# Substitutions in a minibinder against a zinc-specific metallo-regulatory protein

The target is a zinc-specific metallo-regulatory protein from Negativicutes.

Target sequence: MKDTIHLLREKGFKVTPQRRAVIEALLECGKFPTAQQILEYVRKIHPEIGVDTVYRNLNLLADIGAIQQINVRGRDGNVFELTQGHHHHFICLGCGHTQCLDYCPVREKDLEQTATAYEFDIVSHSLEFYGFCQNCRVNRV

Starting binder sequence: SLIEELRILREEKRILNIMWDILEANRGYVDIKYLIEVDNKFDDVEERIDKVIREIKEEIASQ

Predicted structure:
């Protein structure tokens, strides 16, 4: 909560009651809430809030680096996570289970060499792994 | 009337959503201060919408 509010103010954005409620939903709805779960939480406080306002706030928080949007390639589409630094995820294609990878498997040296070789300025990257969790592996066939 | 005022405010919000979508699609080429300006206009419009909704509810309750 406090770090996200500080980042918003540092970037020049106001912290409105509706925006605070979206941040609170990200803290209270588990580690990987969907937009629908966030909307349902926020509507308990602000019943008239529209879907568009929730998505605008989620997109804003992602733009300033406060959250990550993670594609789980399932019925719900995307989940959201409060940023804890640069990290990546495993995503189960069977059940949608999402798990943090505690390190970055992409070395800084490899990024720098690739940027030079292709004449690009790399600003960011994302890396998610898609597969099957232990439960889904056992039941897959 | 309060209902007409609400309709006008919702149309203003719709226009702001269009502006936001355009600015967001061009974020790498647009100064962030333009996003902040549109965000402030959202805040103002949403606050005015909430006020009008409260006034409508109060008027109904007094009948």
């Amino acid at each position: 909560m406090k770090d996200t509010i500080h980042l918003l103010r540092e970037k020049g954005f106001k912290v409105t009651p509706q925006r605070r409620a979206v941040i609170e939903a990200l803290l209270e709805c588990g580690k990987f809430p969907t937009a629908q779960q966030i909307l349902e939480y926020v509507r308990k406080i602000h019943p008239e809030i529209g879907v568009d306002t929730v998505y605008r706030n989620l997109n804003l928080l992602a733009d300033i680096g406060a959250i990550q949007q993670i594609n789980v390639r399932g019925r719900d589409g995307n989940v959201f996570e409060l940023t804890q630094g640069h990290h990546h995820h495993f995503i189960c294609l069977g059940c949608g289970h999402t798990q943090c990878l505690d390190y970055c498997p992409v070395r800084e040296k490899d990024l720098e060499q690739t940027a030079t070789a292709y004449e690009f300025d790399i600003v960011s990257h994302s890396l998610e792994f898609y597969g099957f969790c232990q439960n889904c592996r056992v039941n897959r066939v | 009337s309060l209902i007409e005022e609400l309709r006008i405010l919702r149309e203003e919000k719709r226009i702001l959503n269009i502006m936001w979508d355009i600015l967001e699609a061009n974020r790498g080429y647009v100064d962030i201060k333009y996003l902040i300006e549109v965000d402030n206009k959202f805040d103002d419009v949403e606050e005015r919408i909430d006020k009008v909704i409260r006034e409508i509810k109060e008027e109904i309750a007094s009948q």

All structures and outcomes described here are computed predictions, not experimental measurements.

## Contacts along the two binder helices

The first mutant carries Lys57His in binder helix 2, where the lysine forms a salt bridge with target Glu48. With this substitution, the binder likely ranks alongside the starting sequence, which remains the working design. The mutant cannot be placed reliably, but the tie suggests that the bridge is dispensable.

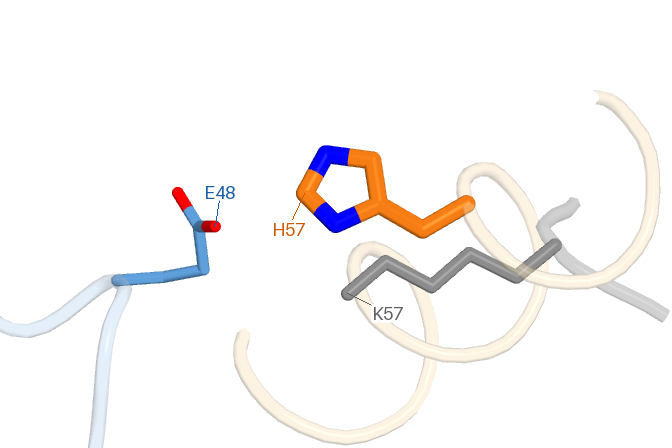
Lys57His near target Glu48, with the old side chain gray, the new one orange and target residues blue. The close-ups each come from a single predicted structure, whose polar contacts are dashed; some don't hold up in repeat predictions, and the text doesn't count them.

Trp20Tyr replaces a helix 1 tryptophan that rests against target Arg56 and Leu60. With it applied, predicted binding is reduced. The new contacts are uncertain, though the smaller ring may cover this surface less fully.

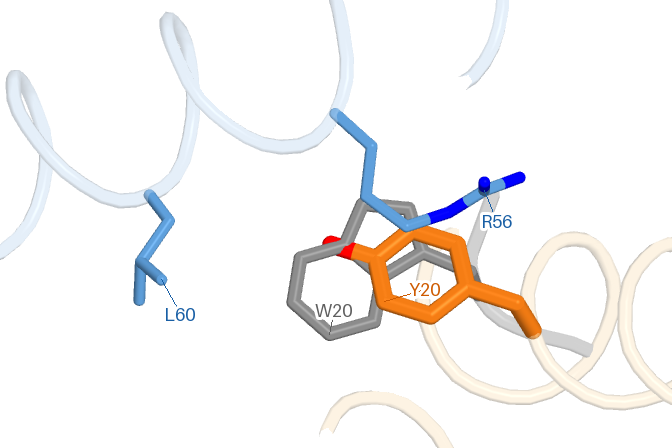
Trp20Tyr with target Arg56 and Leu60.

Arg27Asn and Ile36Asn together replace a loop arginine paired with target Asp63 and a helix 2 isoleucine lying on target Gly12 and Phe13. The model suggests that affinity stays where it was. Binder Asn27 makes no lasting contact, while Asn36 touches target Phe13 and hydrogen bonds to the Gly12 backbone. Both substitutions may be harmless, or their effects may cancel.

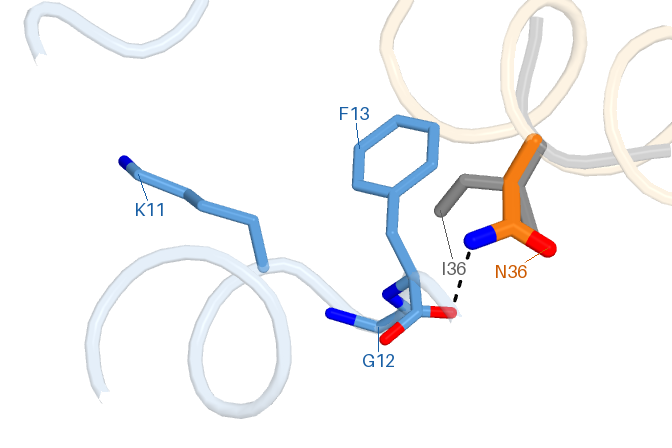
Ile36Asn with target Lys11, Gly12 and Phe13.

Ile36Leu moves the branch point of the side chain covering target Gly12 and Phe13. According to the model, it likely has no effect on binding. Leucine reaches the same residues and appears an adequate hydrophobic substitute in this background.

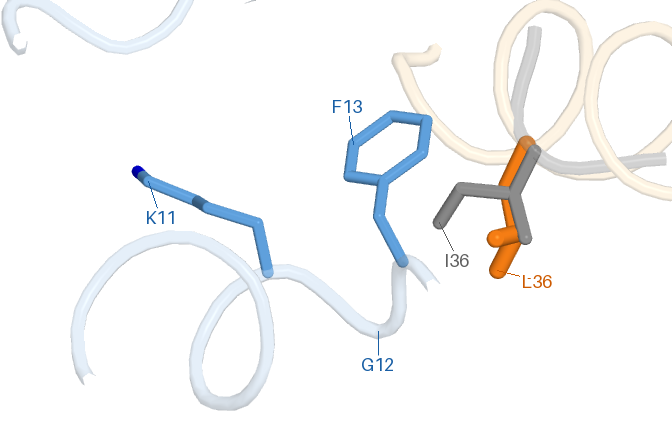
Ile36Leu with target Lys11, Gly12 and Phe13.

## Helix 2 along the target's arginines and Glu48 loop

Asp43Tyr puts an aromatic ring in place of an aspartate touching target Thr16. The model's output is unaltered binding. Tyrosine also leans on that threonine, so its bulk seems to add little.

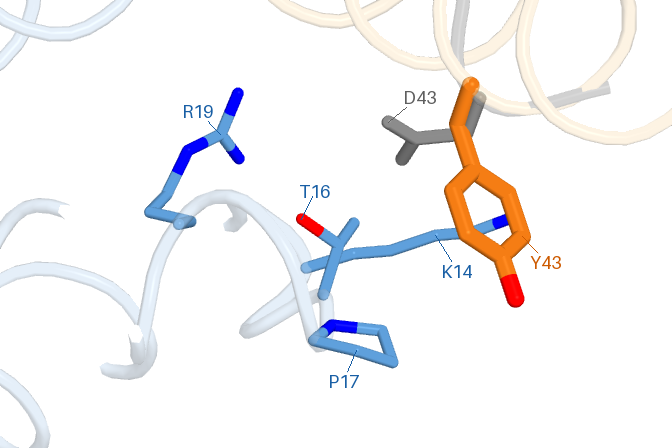
Asp43Tyr with target Lys14, Thr16, Pro17 and Arg19.

Asp43Asn neutralizes the same aspartate, while the accompanying Glu46Asp shortens a glutamate that hydrogen bonds to target Thr53 and pairs with Arg56. With both, the mutant is predicted to rank above the working design, and both are carried forward. Binder Asn43 stays on target Thr16 and gains hydrogen bonds to Arg19 and Arg56. Binder Asp46 retains the glutamate's bonds and now also sits against target Thr53. A better-fitting polar network may be responsible, though neither substitution can be credited alone.

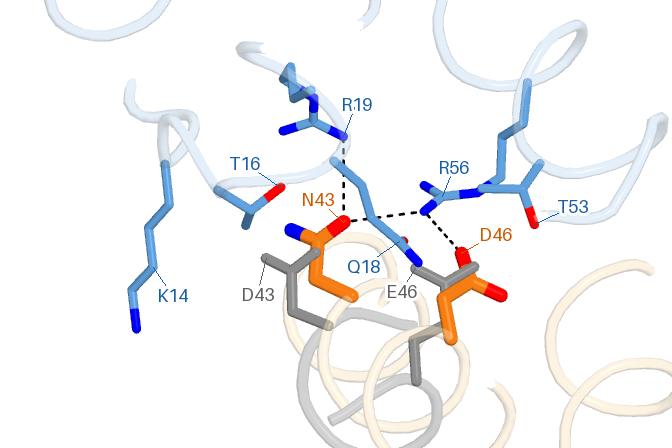
Asp43Asn and Glu46Asp with target Thr16, Arg19, Thr53 and Arg56.

Asp50Asn removes the charge from a helix 2 residue lying against target Glu48. With it applied, binding is expected to be maintained. The contact persists, suggesting that any repulsion between the two acids costs little.

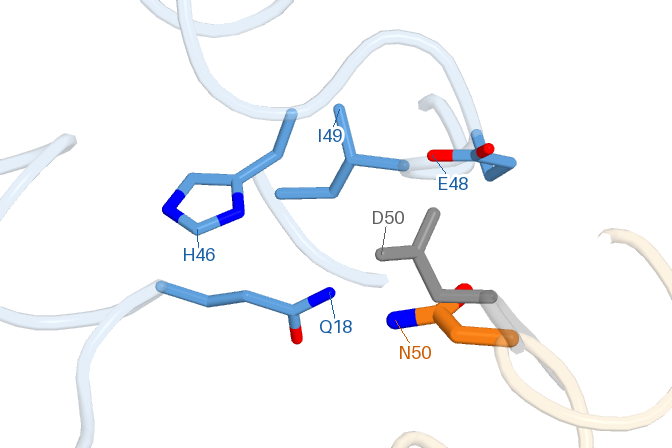
Asp50Asn with target Gln18, His46, Glu48 and Ile49.

Asp39Ile replaces an aspartate that touches target Phe13 and forms salt bridges with Arg19 and Arg56. The model suggests that affinity is far lower than before. No dependable pose emerges, plausibly because a hydrocarbon side chain cannot balance the arginines' charge.

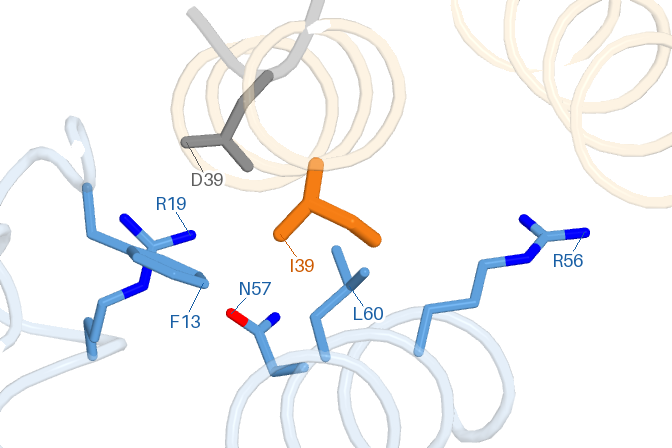
Asp39Ile with target Phe13, Arg19, Arg56 and Leu60.

Lys57Glu reverses the charge of the lysine paired with target Glu48. From what the model says, it likely leaves binding unchanged. Two negative charges now lie close together, and tolerance of this suggests a peripheral contact screened by water.

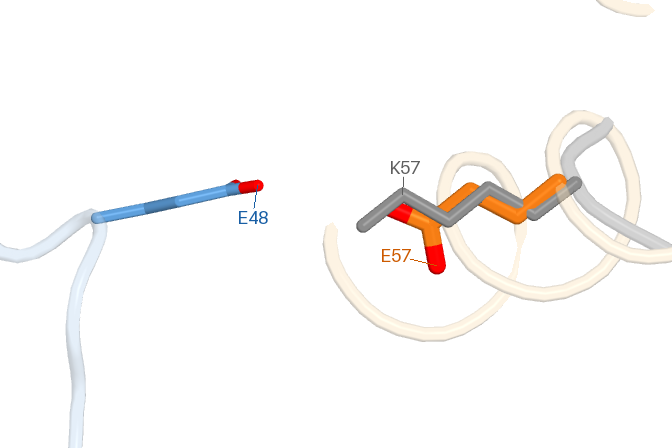
Lys57Glu near target Glu48, with the old binder superimposed on the new pose.

Asp50Lys and Arg54Tyr jointly replace an aspartate resting on target Glu48 and an arginine that only grazes it. The model reports unaltered binding. Neither new side chain engages the target consistently, again implying that contacts with this glutamate matter little.

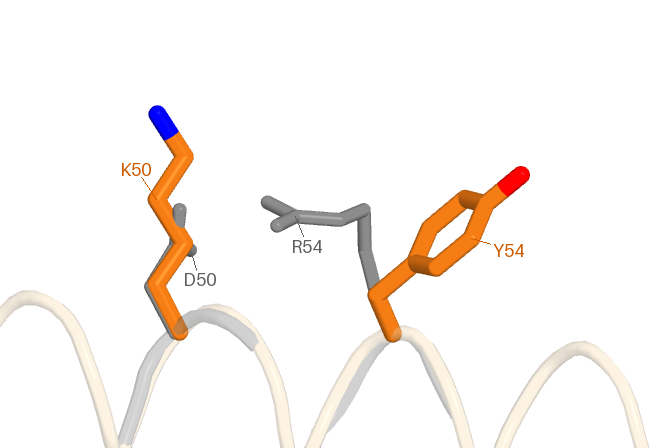
Asp50Lys and Arg54Tyr, with the old binder superimposed on the new pose and no target residue near enough to draw.

Ile53Tyr enlarges another helix 2 residue that leans on target Glu48. The mutant is predicted to rank alongside the working design. Tyrosine keeps the contact, apparently finding room but no new partner.

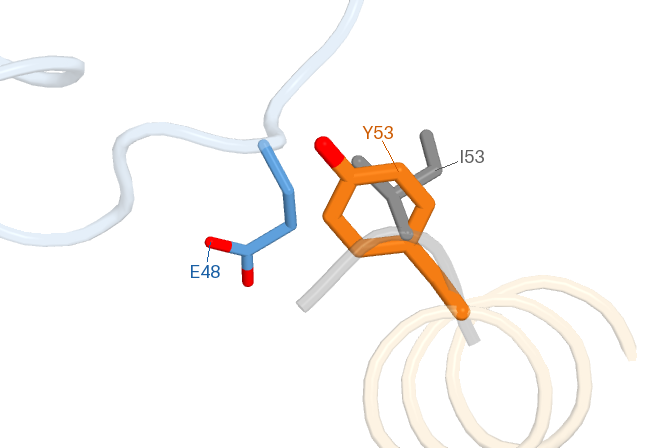
Ile53Tyr with target Glu48.

Asp39Val puts a small branched side chain where aspartate links target Arg19 and Arg56 beside Phe13. With it applied, predicted binding is sharply reduced. The complex is no longer modelled with confidence. Since valine is close to aspartate in size yet fares like isoleucine, the lost carboxylate is a likelier cause than crowding.

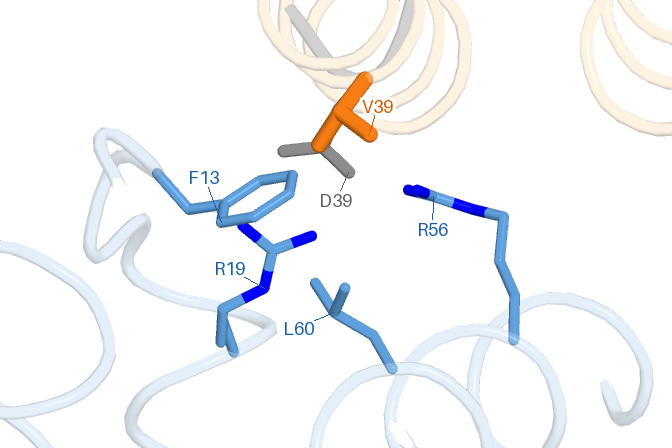
Asp39Val, superimposed on the earlier design's pose, with target Phe13, Arg19, Arg56 and Leu60.

Asp46Leu replaces the aspartate bonded to target Thr53 and Arg56 with a nonpolar residue of similar shape. The model's output is impaired binding. The pose is uncertain, but leucine can supply neither a hydrogen bond nor a salt bridge, which probably explains the decline.

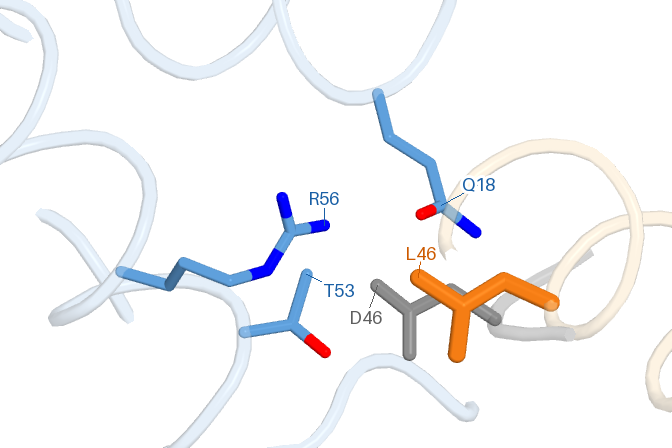
Asp46Leu with target Gln18, Thr53 and Arg56.

Ile53Leu exchanges the isoleucine against target Glu48 for its isomer. The binder likely ranks level with the working design in the model. Leucine preserves the contact, as tyrosine does, so exact shape seems unimportant here.

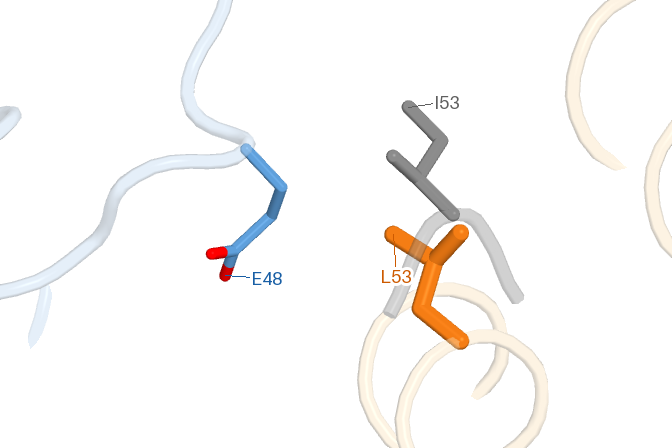
Ile53Leu with target Glu48.

## Around target Arg56 and the Phe13 loop

Phe42Leu trims a helix 2 side chain that lies against target Arg56. With it applied, binding is expected to be enhanced, and Leu42 joins the working design. Leucine touches the same arginine, so the contacts alone do not explain the gain. It may simply fit this crowded spot more easily.

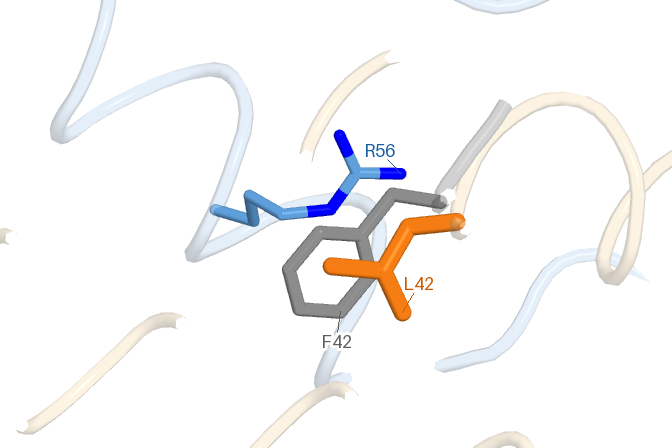
Phe42Leu with target Arg56.

Asn40His and Asp46Lys together alter an asparagine touching target Lys14 and the aspartate engaging target Thr53 and Arg56. The model suggests that they leave affinity much lower than before. There is no trustworthy pose. Lysine would plausibly repel the target arginine, consistent with the cost of removing the acid in Asp46Leu, although the histidine may contribute.

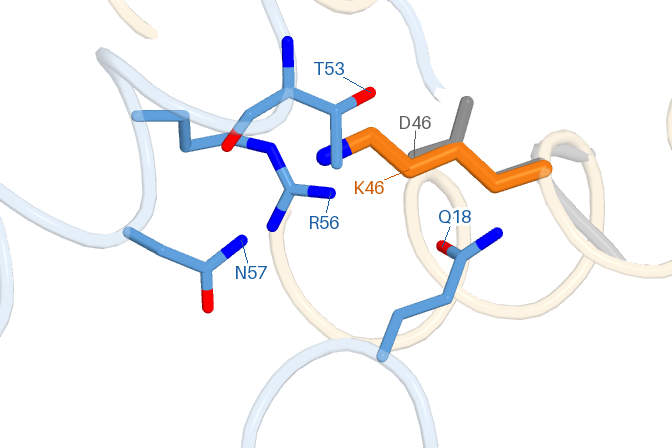
Asp46Lys, superimposed on the earlier design's pose, with target Gln18, Thr53, Arg56 and Asn57.

Ile36Leu again replaces the isoleucine on target Gly12 and Phe13, now in a binder carrying Leu42, Asn43 and Asp46. According to the model, it likely diminishes binding. Leucine keeps both contacts, but binder Ile32 loses its hold on target Phe13. This neighboring loss may explain why a substitution tolerated earlier is costly here.

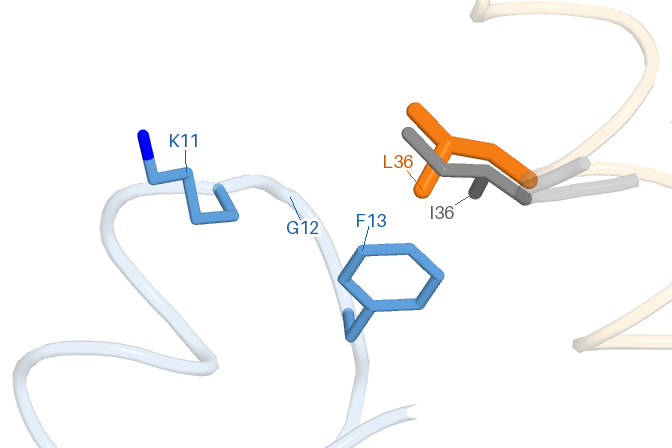
Ile36Leu with target Lys11, Gly12 and Phe13.

Glu24Lys and Leu42Arg replace a helix 1 glutamate near the similarly charged target Asp63 and the leucine against target Arg56. The model reports impaired binding. Binder Lys24 gains a salt bridge to target Asp63, but binder Arg42 presses a positive charge against target Arg56. Elsewhere, binder Asn40 and Asn43 gain hydrogen bonds, while Asn17, Trp20 and Arg27 lose contacts with target Asp52, Arg56 and Asp63, respectively. Repulsion between the arginines may shift the binder, though neither substitution is tested alone.

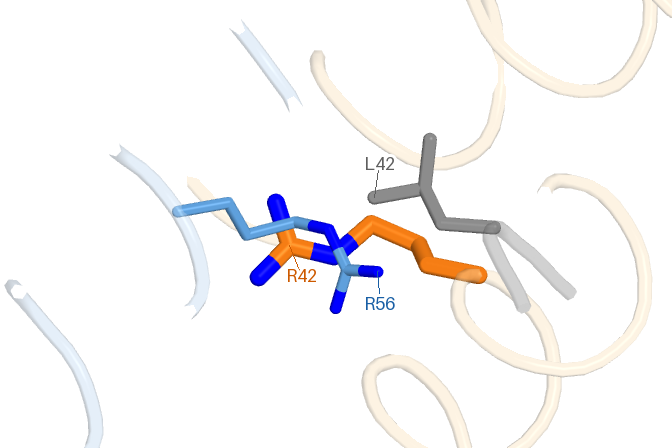
Leu42Arg with target Arg56.

## The target loop bearing His46 and Glu48

Asp50Glu lengthens an aspartate that, in the working design, only brushes target Glu48. The mutant is predicted to rank above the working design, and the substitution is kept. Binder Glu50 lies against target His46 and hydrogen bonds to it. Reach combined with a hydrogen bond acceptor probably matters, since asparagine is shorter and lysine lacks such an acceptor.

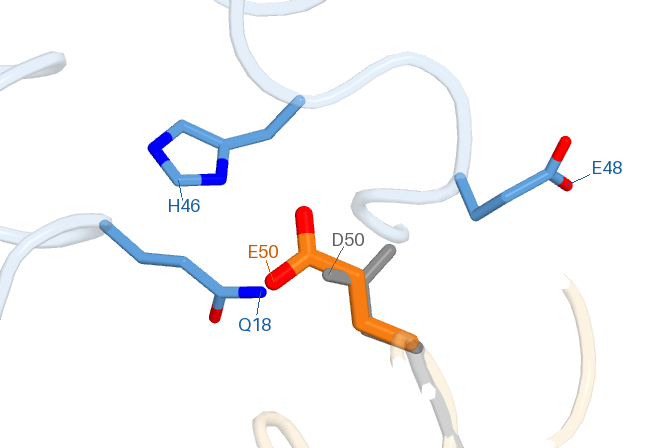
Asp50Glu with target Gln18, His46 and Glu48.

## The whole interface

The best design carries Phe42Leu, Asp43Asn, Glu46Asp and Asp50Glu, all in helix 2. It is predicted to rank far above the starting binder, and its interface is modelled with confidence.

Final binder sequence: SLIEELRILREEKRILNIMWDILEANRGYVDIKYLIEVDNKLNDVDERIEKVIREIKEEIASQ

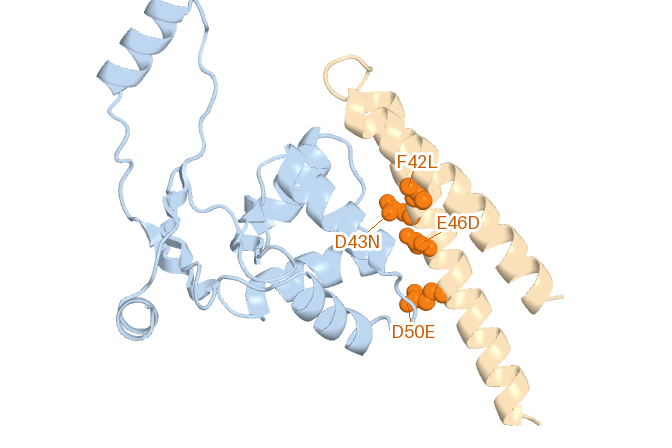
The final complex, with the target pale blue, the binder pale orange and the side chains that differ from the start as orange spheres.

The predictions favor a binder organized around target Arg19, Thr53 and Arg56. Acids at binder positions 39 and 46 appear to carry the interface, with aspartate at both and asparagine at 43 the best combination tried. Against target Arg56, tryptophan is preferred to tyrosine at binder position 20, and leucine to phenylalanine at 42. Glutamate at 50 reaches target His46, and isoleucine at 36 preserves the packing of binder Ile32 on target Phe13. Binder Lys13 and Asn17 make polar contacts with target Asp52, but their importance is untested.

The predictions disfavor hydrophobic replacements at binder positions 39 and 46 and, on the less direct evidence of double mutants, positive charges at 42 or 46. Positions 53, 54 and 57, facing target Glu48, tolerate the substitutions tried but offer no predicted gain.